# Variants of an antibody Fv against a Poribacteria diphosphokinase

The target was 2-amino-4-hydroxy-6-hydroxymethyldihydropteridine diphosphokinase from Poribacteria bacterium.

Target sequence: MVRPNQEPVYIGLGSNVGDRQLHIDHALDLLAEIVTIRMISSIYETDPVGYKMQAPFLNGVVEIRTMISPHDLFRKLQEIEIEVGRQPRFRWGPREIDLDILIYGDRIIDTPNLTIPHPEIHQRGFVLIPLCEIAANIIHPVLQKEIQYFRCSEPMQIKRVG

Starting Fv, numbered sequentially along each chain: VH: QVQLVQSGAEVKKPGSSVKVSCKASGYDFLLSYMHWVRQAPGQGLEWMGEIDPEDGGTDYNQRFKGRVTITADESTSTAYMELSSLRSEDTAVYYCARTPKQHRNVIDIWGQGTLVTVSS VL: DIVMTQTPLSLSVTPGQPASISCRSSQSLLTAIGRNLLHWYLQKPGQSPQLLIYEASNRASGVPDRFSGSGSGTDFTLKISRVEAEDVGVYYCMQFLQPPATFGQGTKLEIK

All structures and binding outcomes here were computed rather than measured.

## Heavy R98M

With the starting design as the reference, heavy R98M lowered predicted affinity. At the base of CDR-H3, the arginine had rested against target P112 and hydrogen-bonded to its backbone. A methionine side chain cannot donate that bond, which may explain the loss, but the mutant's placement was too uncertain to interpret. The arginine stayed.

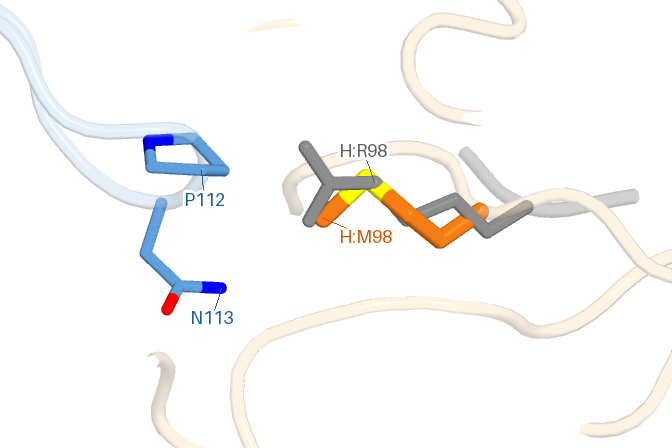
Heavy R98M near target P112 and N113, with the old side chain gray, the new one orange and target residues blue. Dashes in these pictures mark polar contacts in a single prediction; the text follows the consensus of the predictions, so the two can differ.

## Heavy Q102G

The heavy Q102G mutant's predicted affinity sank far below the reference. This CDR-H3 glutamine had fitted against target F74, L114 and T115 and hydrogen-bonded to the T115 backbone. No reliable arrangement emerged for the mutant, but glycine presumably gave up that fit and may also have loosened the loop. The change was dropped.

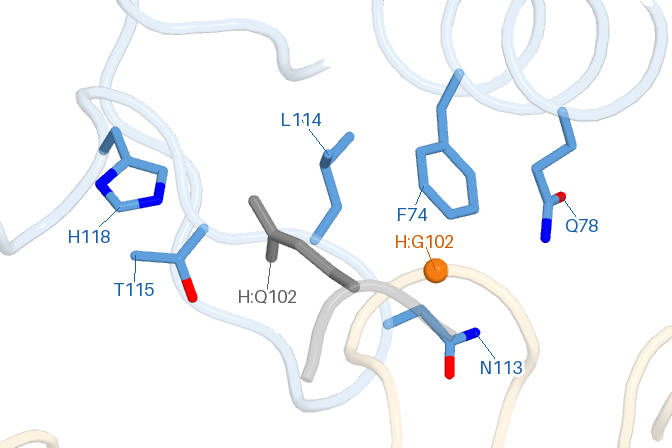
Heavy Q102G with target F74, L114, T115 and their neighbors.

## Light I33R

Light I33R helped predicted binding greatly. In CDR-L1, the isoleucine had lain against target F57 and F126. Arginine kept both contacts and added a hydrogen bond to target N59 and a backbone hydrogen bond with target R124. Its long aliphatic stem apparently served the aromatic rings while its tip reached polar partners. Although heavy Y27 lost contact with target P112 and N113, this mutant became the reference.

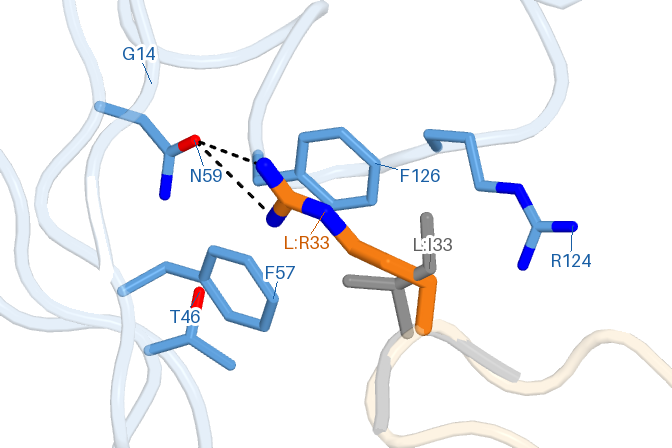
Light I33R among target F57, N59, R124 and F126.

## Heavy E54L

As far as predicted binding went, heavy E54L was beneficial. The CDR-H2 glutamate had touched target I82 but sat close to the like charge of target E79. Leucine lay along target Q78, E79 and I82, probably relieving repulsion while covering more of the helix.

Elsewhere, heavy L30, D55 and D59 picked up target R75, I82 and F90, respectively. The hydrogen bonds from heavy R98 to target P112 and from light R33 to target R124 disappeared, so neither seemed indispensable. The leucine was carried forward.

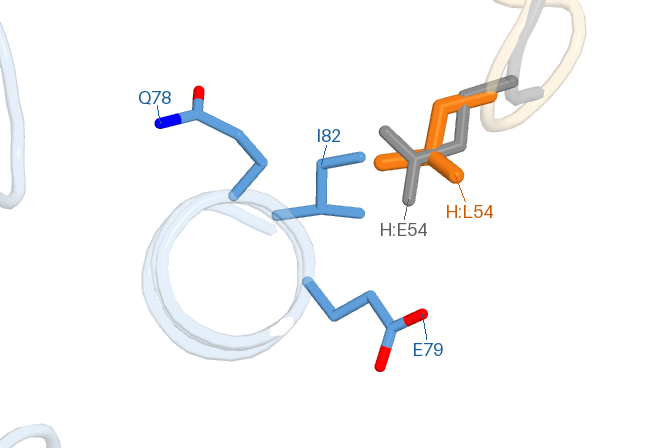
Heavy E54L beside target Q78, E79 and I82.

## Light R33F

Light R33F made for a worse predicted binder. Phenylalanine still met target F57 and F126, but it lacked arginine's hydrogen bond to target N59 and the salt bridge that had by now formed with target D98. Other contacts shifted in both directions. Taken with the earlier isoleucine, this suggested that hydrophobic contact alone left the site's polar groups unserved. Arginine was retained.

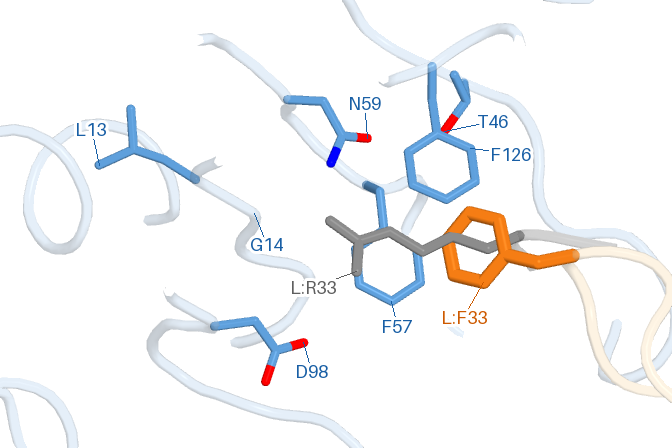
Light R33F among target F57, N59, D98 and F126.

## Heavy D55S, heavy N105H and light F96D

Relative to the reference, heavy D55S, heavy N105H and light F96D together raised predicted affinity. In CDR-H2, heavy S55 stayed against target I82 but gave up the aspartate's salt bridge to target R91. In CDR-H3, heavy H105 only grazed that arginine, whereas the asparagine had hydrogen-bonded to the backbone of target W92. In CDR-L3, light D96 kept phenylalanine's contact with target W92 and added a salt bridge to target R91.

Heavy E50 also regained its bridge to target R91, and heavy R98 its bond to target P112, while heavy R104 lost a bridge to target E81. No single change could be credited in this rearrangement, and all three entered the reference.

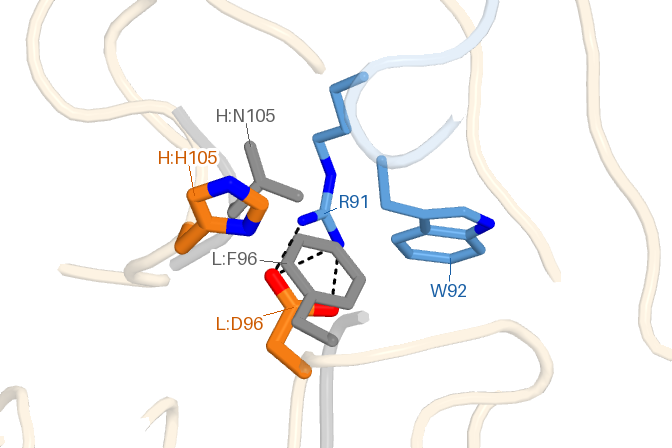
Light F96D and heavy N105H around target R91 and W92.

## Light T31D and light D96F

With light T31D and light D96F, computed affinity rose above the reference. In CDR-L1, threonine had skimmed target V49 and Y51, and aspartate skimmed only V49. The restored light F96 still lay against target W92 but could not bridge to target R91. Meanwhile, heavy E50 gained a hydrogen bond to target W92, and light A32 traded target P48 for F57.

The two contributions could not be separated, though an acid at light 96 was evidently unnecessary. Both changes were kept.

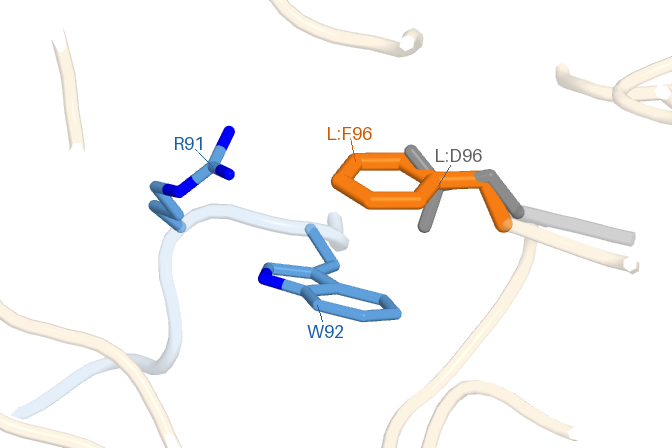
Light D96F beside target R91 and W92.

## Light D31E

Light D31E did little to predicted binding. The longer acid brushed target Y51 as well as V49, but remained as peripheral as the aspartate. A salt bridge appeared between light R33 and target D98 without any evident benefit. The reference kept light D31.

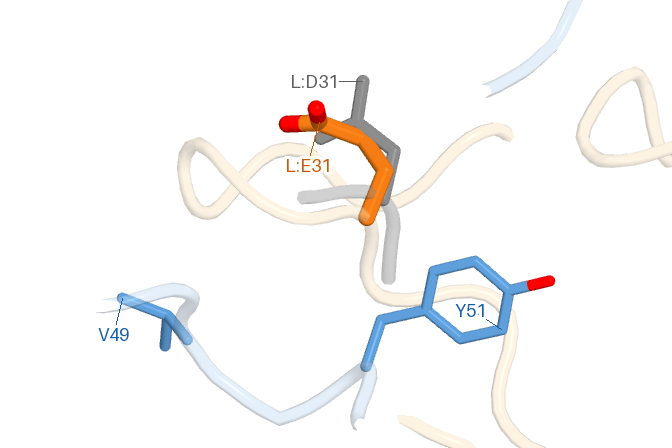
Light D31E near target V49 and Y51.

## Light L30P

For modelled binding, light L30P was essentially neutral. Neither the reference's leucine nor the proline held a consistent contact with the target, and CDR-L1 apparently tolerated the backbone restriction. The change was not adopted.

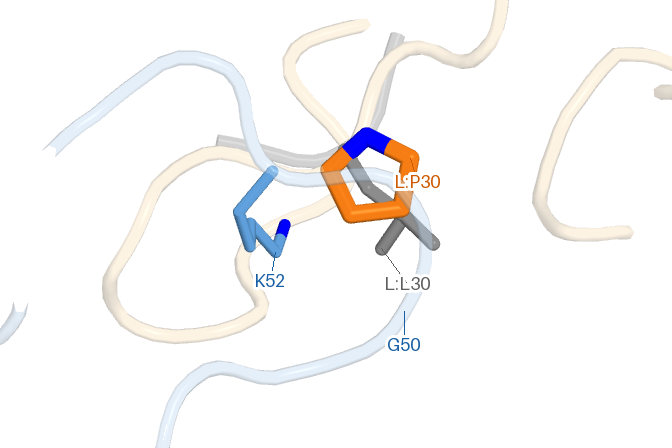
Light L30P with target G50 and K52.

## Light R35E

Light R35E made for a binder of about the same predicted strength. This CDR-L1 arginine had been close to target R124, and glutamate was instead close to target E120, so reversing the charge plausibly exchanged one repulsion for another. Light R33 also swapped its hydrogen bond to target N59 for a salt bridge with target D98. The reference stood.

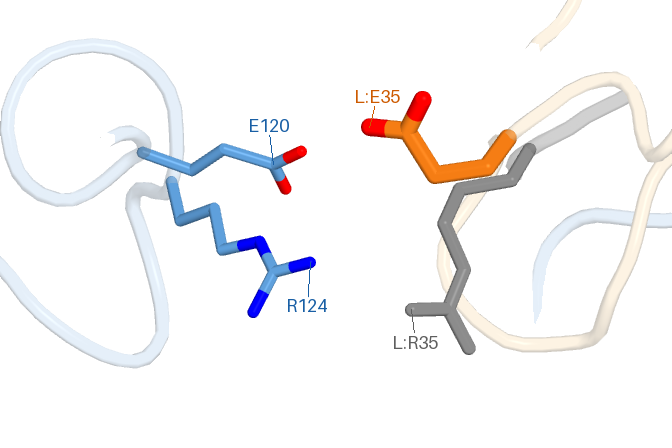
Light R35E near target E120 and R124.

## Heavy G26W and heavy R98W

Compared with the reference, heavy G26W with heavy R98W lowered predicted affinity. In CDR-H1, heavy W26 hardly touched target P112, much like the glycine. Heavy W98 leaned on that proline but lacked arginine's hydrogen bond to its backbone. Heavy Y27 and L31 gained contacts with target N113, while target W92 lost its packing with heavy W47 and its hydrogen bond with heavy E50.

The result echoed heavy R98M and was consistent with a preference for arginine, although heavy W26 may have contributed. Neither change was kept.

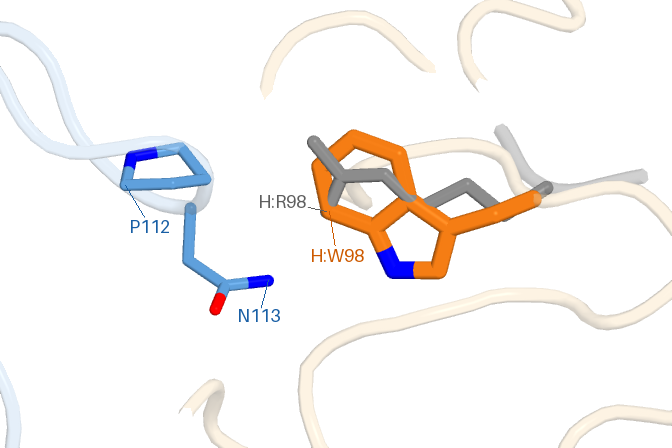
Heavy R98W beside target P112 and N113.

## Heavy G26T and heavy Q102S

With heavy G26T and heavy Q102S, expected affinity fell far below the reference. Heavy T26 found no lasting partner. Heavy S102 still reached target F74 but lost L114 and T115, hydrogen-bonding to the backbone of target N113 instead of T115. Heavy D28 lost its salt bridge to target R75 and its hydrogen bonds with target H71 and N113, though it and heavy R98 made new contacts with N113.

Given the glycine result, shortening heavy Q102 was the likelier cause, but this pair did not isolate it. Both changes were discarded.

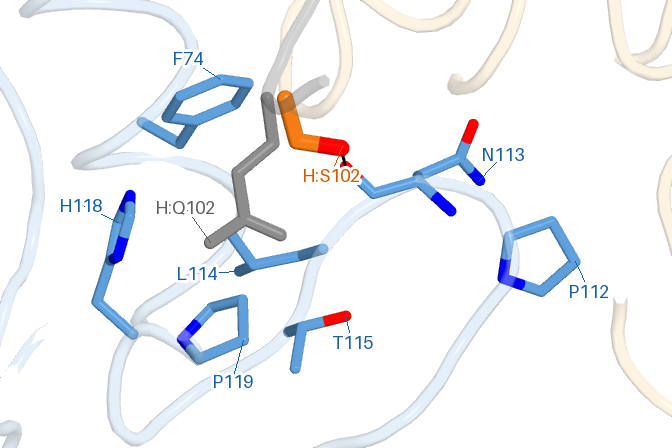
Heavy Q102S among target F74, N113, L114 and T115.

## Light Q98I

Light Q98I left predicted binding about where it was. Glutamine and isoleucine alike made only glancing contact with target W92, so polarity at this CDR-L3 position seemed to matter little. The glutamine remained.

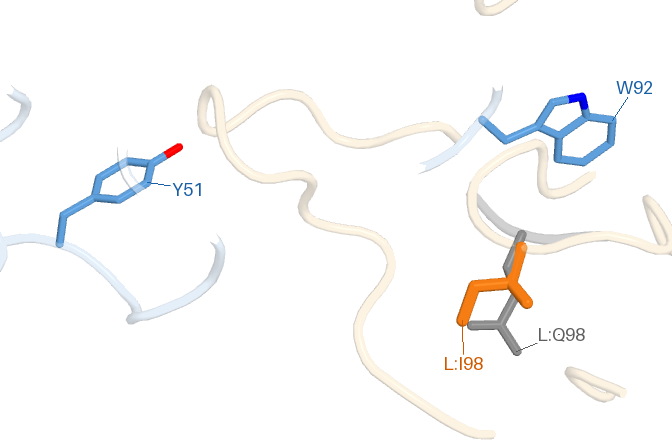
Light Q98I with target Y51 and W92.

## Heavy L54H, light R33I and light A101N

Together, heavy L54H, light R33I and light A101N were detrimental to predicted binding. Heavy H54 kept target E79 and I82 but lost leucine's contact with Q78. Light I33 kept target F57 and F126 but lost the hydrogen bond to N59. In CDR-L3, light A101 had sat against target W92, whereas asparagine only brushed R91 and W92. Heavy E50 also lost its bond to that tryptophan.

Undoing the favorable light I33R probably contributed, though the cost could not be apportioned. The reference was unchanged.

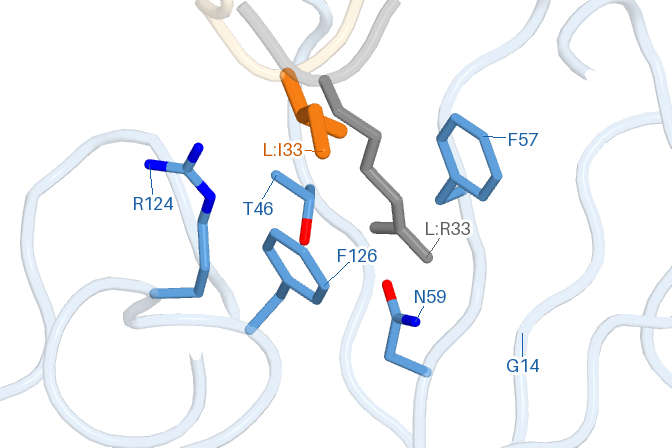
Light R33I among target F57, N59, R124 and F126.

## The final design

The best design carried heavy E54L, D55S and N105H with light T31D and I33R. It was predicted to bind far better than the start, with a confidently modelled interface.

Final sequence: VH: QVQLVQSGAEVKKPGSSVKVSCKASGYDFLLSYMHWVRQAPGQGLEWMGEIDPLSGGTDYNQRFKGRVTITADESTSTAYMELSSLRSEDTAVYYCARTPKQHRHVIDIWGQGTLVTVSS VL: DIVMTQTPLSLSVTPGQPASISCRSSQSLLDARGRNLLHWYLQKPGQSPQLLIYEASNRASGVPDRFSGSGSGTDFTLKISRVEAEDVGVYYCMQFLQPPATFGQGTKLEIK

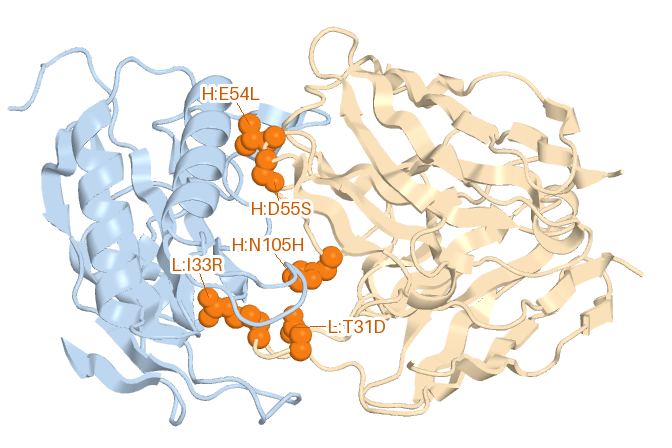
The whole final complex, with the target pale blue, the binder pale orange and side chains that differ from the start as orange spheres.

## What the predictions favored

The clearest preferences were for side chains that combined packing with a polar contact. Arginine at light 33 lay against target F57 and F126 while reaching N59 or D98. Glutamine at heavy 102 spanned target F74, L114 and the T115 backbone, and arginine at heavy 98 could bond to the backbone of target P112. At heavy 54, the target helix bearing Q78, E79 and I82 favored leucine over an acid.

Other positions carried the modelled interface without being tested. Heavy D28 and L31 met target H71, R75 and N113, and heavy R104 paired with target E81 and D98. Heavy E50 engaged target R91 and W92, with heavy W47 and light P99 also against the tryptophan.

The predictions argued against shortening heavy 102, placing a purely hydrophobic residue at light 33 or heavy 98, or setting a negative charge beside target E79. The single changes tried at light 30, 31, 35 and 98, where contact was marginal or only a like charge lay nearby, offered little either way.